# Editing a minibinder against the 25 kDa subunit of cleavage factor Im

Target, the seed plant pre-mRNA cleavage factor Im 25 kDa subunit: MVTSPVVNTYPLSSYTFGTKEPKLEKDTSVADRLARMKVNYMKEGMRTSVEAILLVQEHKHPHILLLQIGNTFCKLPGGRLKPGENEIEGLKRKLTSKLGANSPALQPDWQIGECVAIWWRPNFETVMYPYCPPHITKPKECKKLFIVHLSEREYFAVPKNLKLLAVPLFELYDNVQRYGPVISTIPQQLSRFQFNMITT

Starting binder, 79 residues: MTKLLLFADADGDSYDILDLEEVDFENISDENRQRLLIHMGVPNFDKLSEDAQFEVEDDFDALVDWLRFQVEQDRKRRQ

Predicted structure:
Amino acid sequence: MVTSPVVNTYPLSSYTFGTKEPKLEKDTSVADRLARMKVNYMKEGMRTSVEAILLVQEHKHPHILLLQIGNTFCKLPGGRLKPGENEIEGLKRKLTSKLGANSPALQPDWQIGECVAIWWRPNFETVMYPYCPPHITKPKECKKLFIVHLSEREYFAVPKNLKLLAVPLFELYDNVQRYGPVISTIPQQLSRFQFNMITT
Amino acid sequence: MTKLLLFADADGDSYDILDLEEVDFENISDENRQRLLIHMGVPNFDKLSEDAQFEVEDDFDALVDWLRFQVEQDRKRRQ
Repeated sequence: MVTSPVVNTYPLSSYTFGTKEPKLEKDTSVADRLARMKVNYMKEGMRTSVEAILLVQEHKHPHILLLQIGNTFCKLPGGRLKPGENEIEGLKRKLTSKLGANSPALQPDWQIGECVAIWWRPNFETVMYPYCPPHITKPKECKKLFIVHLSEREYFAVPKNLKLLAVPLFELYDNVQRYGPVISTIPQQLSRFQFNMITT
Repeated sequence: MTKLLLFADADGDSYDILDLEEVDFENISDENRQRLLIHMGVPNFDKLSEDAQFEVEDDFDALVDWLRFQVEQDRKRRQ
């Protein structure tokens, strides 16, 4: 018998959503983006980014949680690791920063699951591929997508400059124009999973 | 799409128009950088802590990649 890995999904209404202030303090300048990437690569080597696939359900359809920046752009919760940082601990840090509750007593105990996709940046360019091209021995960035298993009830607090959306997986499918190549392929990356649609 | 409706304040109560065809994505001007930061809800980037600036820079880079992708797709459709 072939068994599929299972992801439990709880109703969106089981979660409480609040807001929080971004941390304030200051005083560094920001330079040319690609030049900065080159300098950082020379100092620290390949950049690693980690992102989370967080699933809930509505009407027995799995929905992914995305952070909206401005009014048009959505990304997965997560981001760049600090130099030398463990990817699991780094993802937990980023999830707490982007979604963690205002009170330490309410912080989710993040359960990081399987890595379901790896995307590679082979050159100092914006293009990323879902495989490392065979001729590339020194890729510049690696982005890893992890399933994160949510508890039945959690408190989330989103920084005021971001909005949290629950987007049905079927909306992502074949929708590269709206979600870009990474997010739009998530339904395919999850095709081998069974989604347990838990109702209370 | 070649024209993006941006939030012109952190609360999203007013709007600005950015013509993506006119943006140099390799060398984003200080003016356009500030317009995009305001759009992201971060009008006072320089007042953020170093850790917050790191996170915002990551988000900014992702937004810029997204915008460049949108312009490239629009150009392909017009050819």

The site on the target combined a basic patch (Lys75, Arg80, Lys94, Lys98) with hydrophobic surface at Ile69 and Phe73. The binder's second helix lay across both and continued toward target Gln177 and Pro181. Its first strand and first helix met the target loop at Gly70 and Asn71, while the loop between its helices reached target Glu25 and Asn161.

All the structures and outcomes here were computed, and none was measured in an experiment. Each round edited the reference, meaning the best binder so far, and was judged against it.

## The second helix and the basic patch

Round 1 tried E57V in the second helix, where binder Glu57 only grazed target Arg36 and Arg80. The result was a predicted loss, and the variant could not be placed reliably on the target. An acid near these arginines may have offered useful attraction even without close contact, and valine is also a poorer helix former.

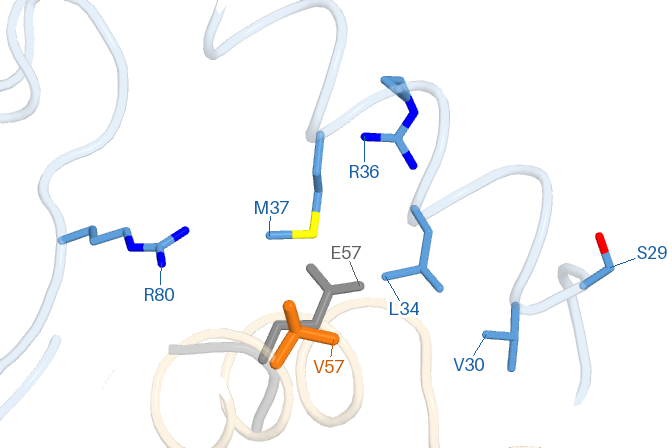
E57V near target Arg36, Met37 and Arg80, with the old side chain in gray, the new one in orange and target residues in blue. Each close-up shows one of several predicted models, with close polar atoms joined by dashes; the text follows the consensus of the predictions, so the two can differ.

Round 2 combined K47H/D58R/Q70H. Binder Lys47 had paired its backbone with that of target Glu25, binder Asp58 had formed salt bridges with target Lys75 and Arg80, and binder Gln70 had hydrogen bonded to target Gln177. A predicted loss followed, with no trustworthy binding geometry. Putting arginine into a basic patch was the obvious suspect, although the three edits were not separated.

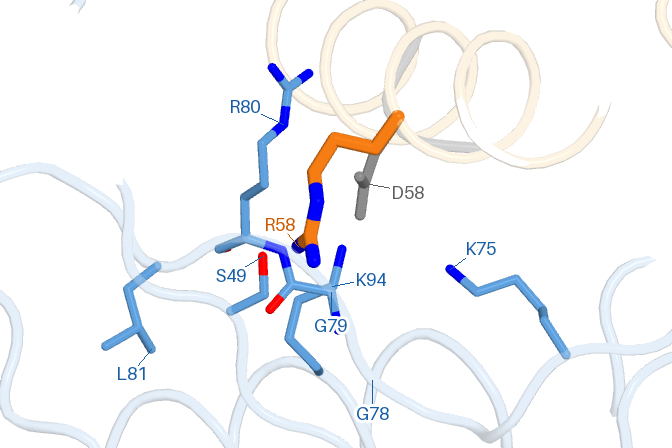
D58R, with the variant overlaid on the earlier pose, among target Lys75, Arg80 and Lys94.

## The first strand, the loop and the start of the second helix

Round 3 made L5K in the first strand, where binder Leu5 had a backbone hydrogen bond to target Asn71. It gave a predicted gain and became the reference. Lys5 kept the same bond. Elsewhere, binder Glu50 gained a salt bridge to target Arg36, and binder Gln70 lost its bond to the side chain of target Gln177. The local contacts did not explain the gain, though lysine may suit an exposed position better than leucine.

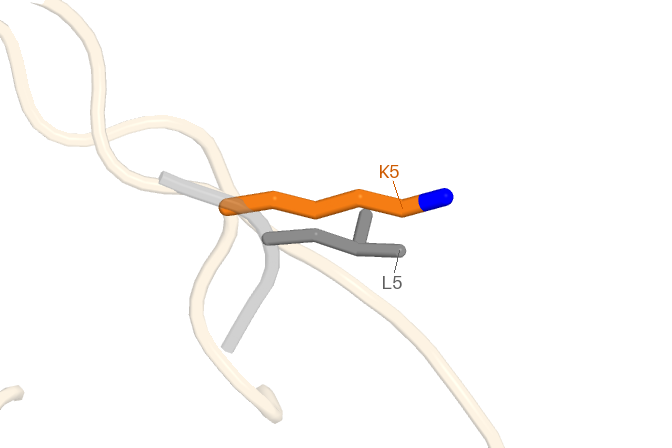
L5K, with no target residue near enough to be drawn.

In round 4 the edits were F7L/Q53S/F54S. Binder Phe7 had rested against target Gly70 and Asn71, while early in the second helix Gln53 had hydrogen bonded to target Arg33 and Phe54 had leaned on target Lys82. Together they produced a predicted loss. Leu7 only skimmed target Asn71, neither serine held a contact, and the binder shifted. New interactions, including a salt bridge from binder Glu57 to target Arg36, apparently did not make up for the smaller side chains.

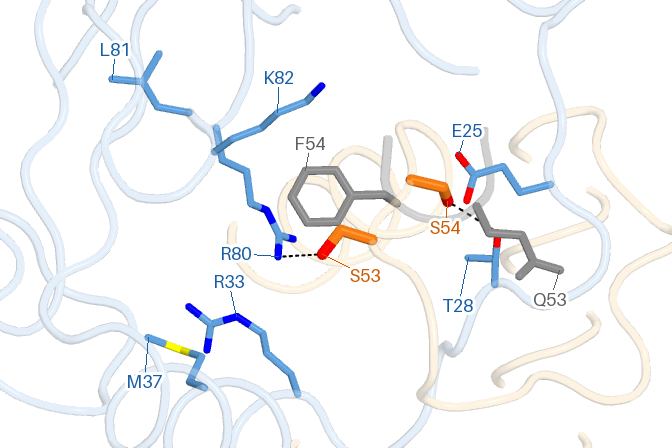
F54S and Q53S with target Arg33, Arg80 and Lys82.

Round 5 introduced G41Y in the binder's loop, where Gly41 had brushed target Asn161. The predicted loss was large, and no dependable complex emerged. Glycine allows backbone angles that other residues adopt poorly, so tyrosine may have distorted the loop or simply lacked room.

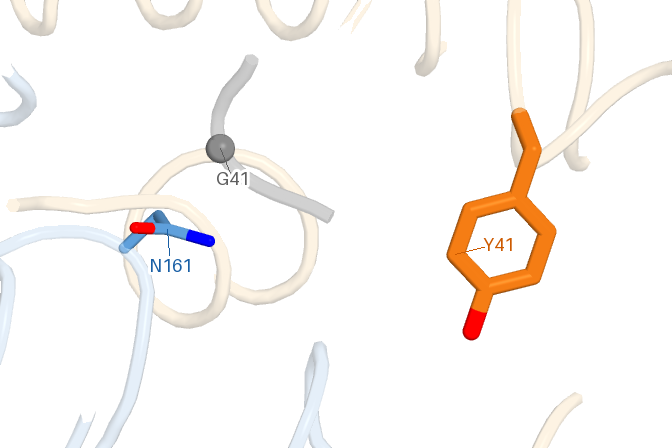
G41Y beside target Asn161, with the variant overlaid on the earlier pose.

Round 6, Q53K, replaced the binder glutamine that hydrogen bonded to target Arg33. This came out as a predicted loss. Lys53 made only glancing contact with target Asp27 and Thr28, and binder Glu50 lost its bridge to target Arg36, although contacts appeared at target Arg80 and Gln177. Lysine cannot accept a hydrogen bond from arginine and carries the same charge, which probably made it a poor neighbor.

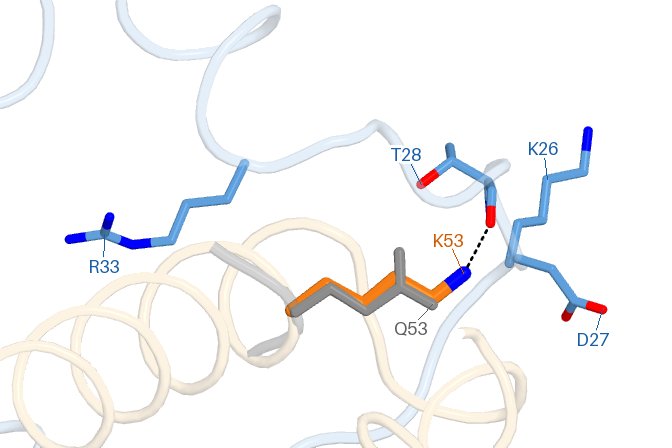
Q53K near target Asp27, Thr28 and Arg33.

## Along the second helix and the loop before it

Round 7 tested Q70T, late in the second helix, where binder Gln70 still hydrogen bonded to the backbone of target Gln177. It brought a large predicted loss and left the binder's placement uncertain. Threonine was probably too short to reach that backbone, and its branched side chain is less comfortable in a helix.

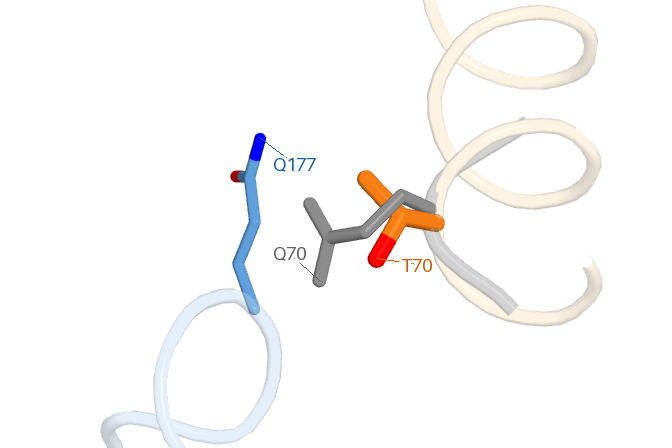
Q70T next to target Gln177.

Round 8 made L48I in the loop, where binder Leu48 lightly touched target Pro22, Lys23 and Leu24. A large predicted loss resulted, without a credible bound arrangement. Such faint contacts did not account for it. Moving the branch point closer to the backbone may have upset the loop's own shape or packing.

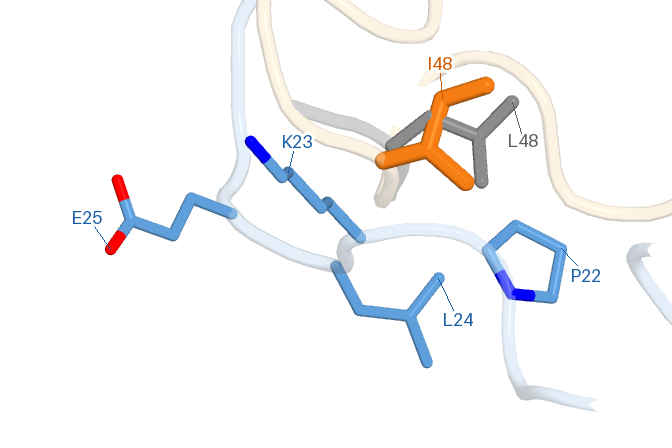
L48I alongside target Pro22, Lys23, Leu24 and Glu25.

Round 9 changed both ends of the second helix with F54R/F69Y/E72Q. Binder Phe54 had lain against target Lys82, binder Phe69 had covered target Val176 and Pro181, and binder Glu72 had hydrogen bonded to target Thr126. The set scored as a large predicted loss, and its position on the target was unresolved. Arginine near target Arg80 and Lys82 was plausibly repelled, but either of the other edits could have contributed.

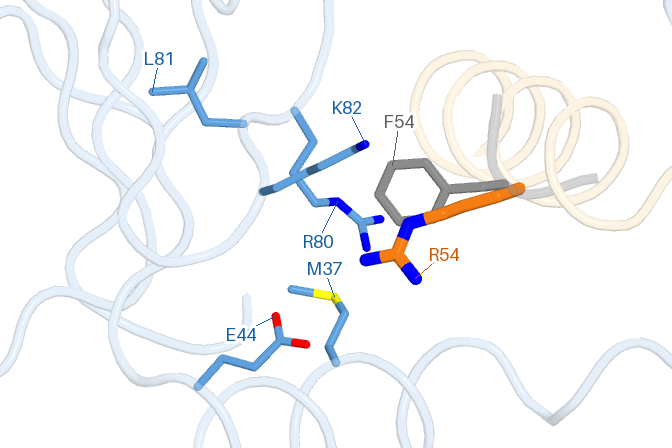
F54R near target Arg80, Leu81 and Lys82.

In round 10, D51T replaced a binder aspartate near the start of the second helix that formed a salt bridge with target Lys82. The outcome was a large predicted loss, with no reliable model of the complex. Removing the charge was a likely cause, and aspartate may also have stabilized the first turn of the helix.

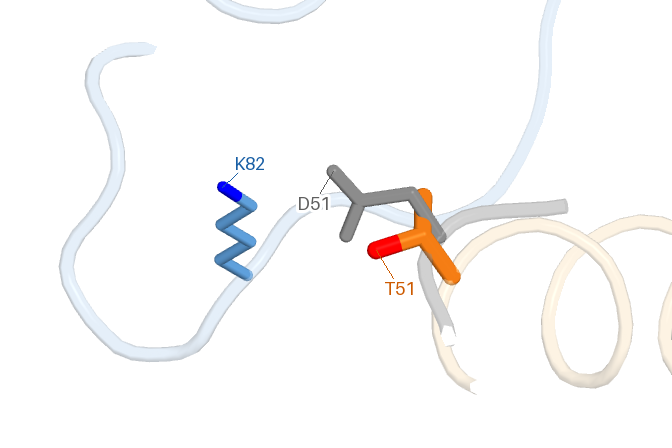
D51T beside target Lys82.

Round 11 tried D59W in the middle of that helix. Binder Asp59 had sat against target Ile69 while bridging target Lys75 and Lys98. Here the predicted loss was large, and the binder found no convincing placement. Tryptophan probably both crowded the site and left the lysines without their counter-charge.

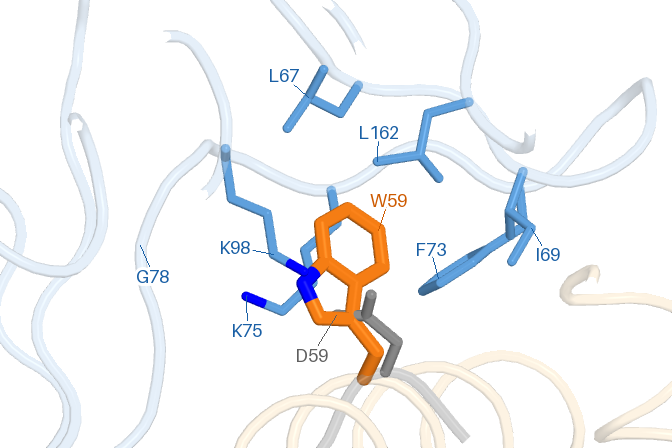
D59W among target Ile69, Phe73, Lys75 and Lys98.

## Around target Gly70 and Asn71

Round 12 applied K5R/F7R/H39L. Binder Lys5 had its backbone bond to target Asn71, binder Phe7 lay over target Gly70 and Asn71, and His39 in the binder's first helix touched target Gly70. These edits led to a predicted loss. Leu39 kept the contact with target Gly70, but neither arginine engaged the target consistently. Weaker anchoring of the strand seemed the likely reason, though no single edit could be blamed.

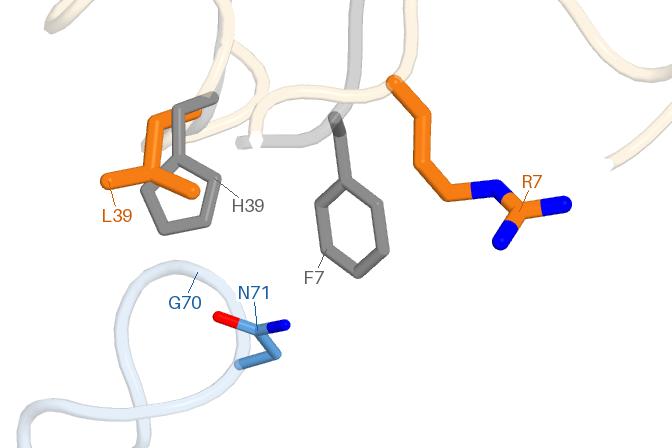
H39L and F7R with target Gly70 and Asn71.

Round 13 made F7N alone, replacing the same binder ring over target Gly70 and Asn71. This was a predicted gain, and it was carried forward with L5K. Asn7 hydrogen bonded to target Asn71. A small amide probably matched this polar loop better than an aromatic ring did, whereas leucine and arginine, each tried alongside other edits, had made no such bond.

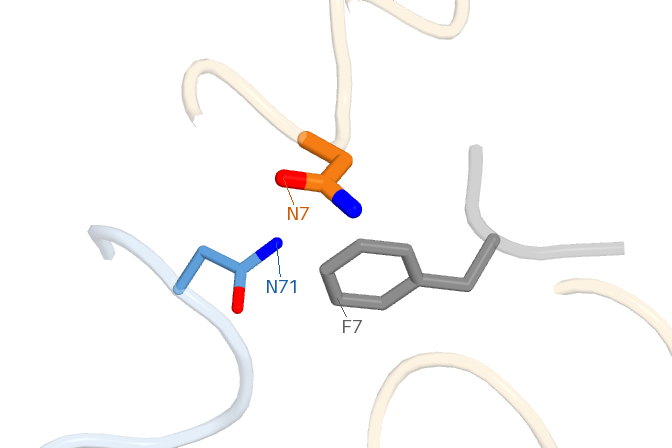
F7N beside target Asn71, with the earlier binder overlaid on the variant's pose.

## The far end of the second helix

Round 14 tested F69W, where binder Phe69 now contacted target Thr126, Val176, Gly180 and Pro181. The prediction was essentially unchanged, so the reference kept phenylalanine. Trp69 covered target Val176, Gln177, Gly180 and Pro181, while binder Phe54 lost contact with target Lys82. The patch seemed to accept a larger ring without rewarding it.

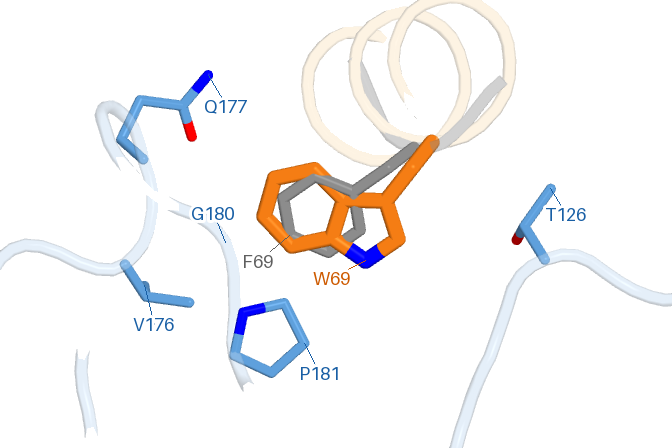
F69W against target Thr126, Val176, Gln177, Gly180 and Pro181.

Round 15 combined K47R/W66F/R68Q. Binder Trp66 had rested on target Phe73, while binder Lys47 only grazed target Leu24, Glu25 and Asp27, and binder Arg68 just reached target Thr126. A large predicted loss came back. Arg47 paired backbones with target Glu25, Phe66 met target Phe73 and Arg178, and Gln68 lay against target Thr126. Among other rearrangements, salt bridges from binder Glu50 to target Arg36 and from binder Asp61 to target Arg47 disappeared. That may have mattered, but the contacts at the edited positions did not explain so large a drop.

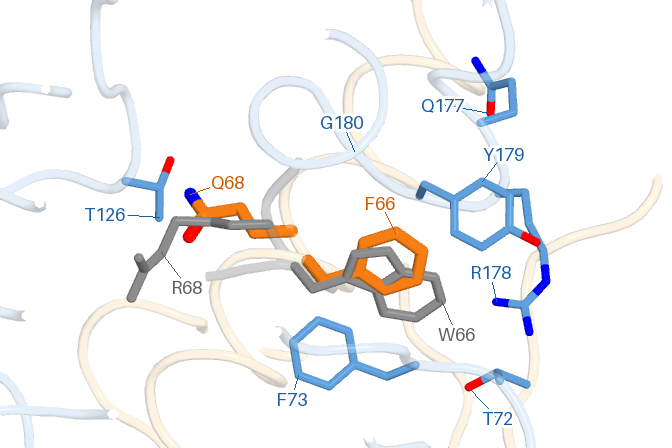
W66F and R68Q near target Phe73, Thr126 and Arg178.

## The target helix at Arg33 and the surface near Arg121

Round 16 made R33I/Q34R/D65Y. Binder Arg33 and Gln34, in the first helix, had no lasting target contact. Binder Asp65, in the second, had a salt bridge to target Arg121 but sat near the like charge of target Glu141. The trio gave a predicted gain and became the reference.

Binder Ile33 settled against target Leu34 and Lys38, binder Arg34 skimmed target Leu34, and Tyr65 lay on target Arg121 and Glu125. Binder Asp30 also gained a bridge to target Lys38, and binder Phe45 met target Arg33 and Met37, while contacts with target Lys82 and the bridge from binder Glu50 to target Arg36 were lost. Closer packing on the target helix was a plausible cause, but this round alone could not divide the credit.

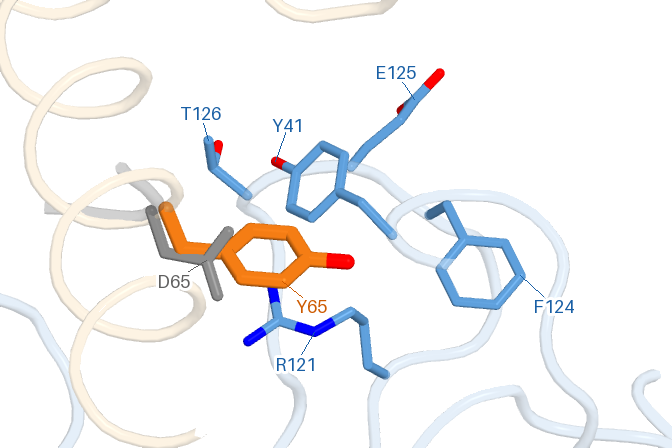
D65Y among target Tyr41, Arg121, Phe124 and Glu125.

Round 17, Y65D, reverted the binder tyrosine lying on target Arg121 and Glu125. There was no clear predicted gain or loss, and Tyr65 stayed. Asp65 bridged target Arg47 and Arg121, again near target Glu141. Since either residue served about equally, the previous gain probably came from R33I/Q34R. The contacts pointed toward Ile33, but those two edits were never separated.

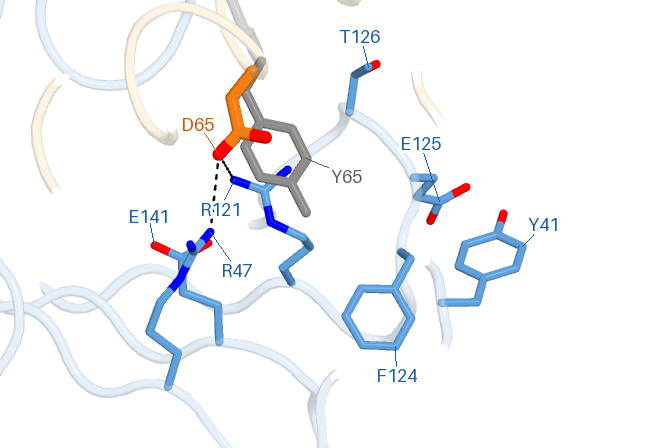
Y65D with target Arg47, Arg121, Glu125 and Glu141.

Round 18 tried E50D at the start of the second helix, where binder Glu50 now formed a salt bridge with target Arg33. The prediction held level, and the edit was not kept. Asp50 made the same bridge, suggesting that side chain length mattered little between these two acids.

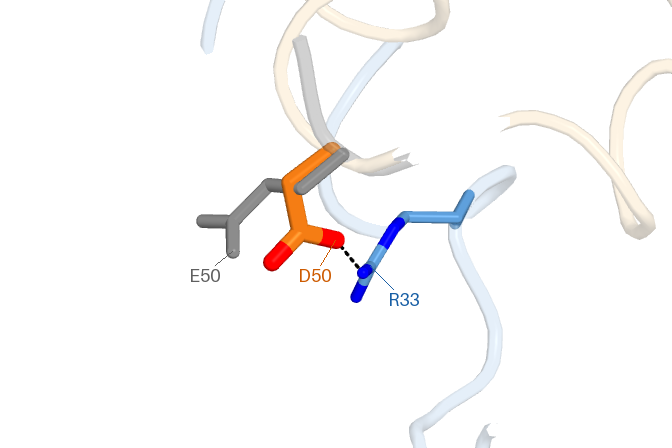
E50D beside target Arg33.

## What this surface wants from a binder

The best design overall was the one from round 16, carrying L5K/F7N/R33I/Q34R/D65Y. It showed a large predicted gain over the start, with a confidently modelled interface.

Final sequence: MTKLKLNADADGDSYDILDLEEVDFENISDENIRRLLIHMGVPNFDKLSEDAQFEVEDDFDALVYWLRFQVEQDRKRRQ

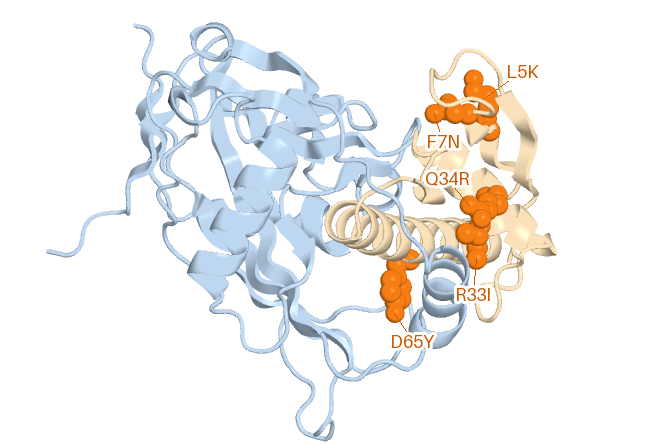
The whole final complex, with the target in pale blue, the binder in pale orange and side chains that differ from the start as orange spheres.

The predictions favored an acidic second helix facing the target's lysines and arginines. Binder Glu55, Asp58 and Asp59 served the basic patch, while binder Glu50, Glu57 and Asp61 paired with target arginines. Single edits supported keeping the binder's Asp59, Glu57 and Asp51, although Asp51 no longer had its salt bridge in the final design. They also favored glutamine at binder positions 53 and 70, for hydrogen bonds to target Arg33 and Gln177.

Around those charges, the favored design placed Ala62, Leu63 and Trp66 over target Phe73, an aromatic ring at position 69 over target Val176 and Pro181, and Ile33, introduced together with binder Arg34, against the target helix. On the binder's strand, the predictions preferred lysine at position 5 and asparagine at 7, next to target Asn71. They allowed Glu or Asp at binder position 50, Tyr or Asp at 65, and Phe or Trp at 69.

The predictions disfavored positive charge aimed at the basic surface, bulky rings in place of binder Gly41 or Asp59, and beta-branched residues at binder positions 48, 51, 57 and 70. Binder Gly41 and Leu48 hardly touched the target when they were edited, yet replacing either caused a large predicted loss, so light contact was no sign that a position was free to change.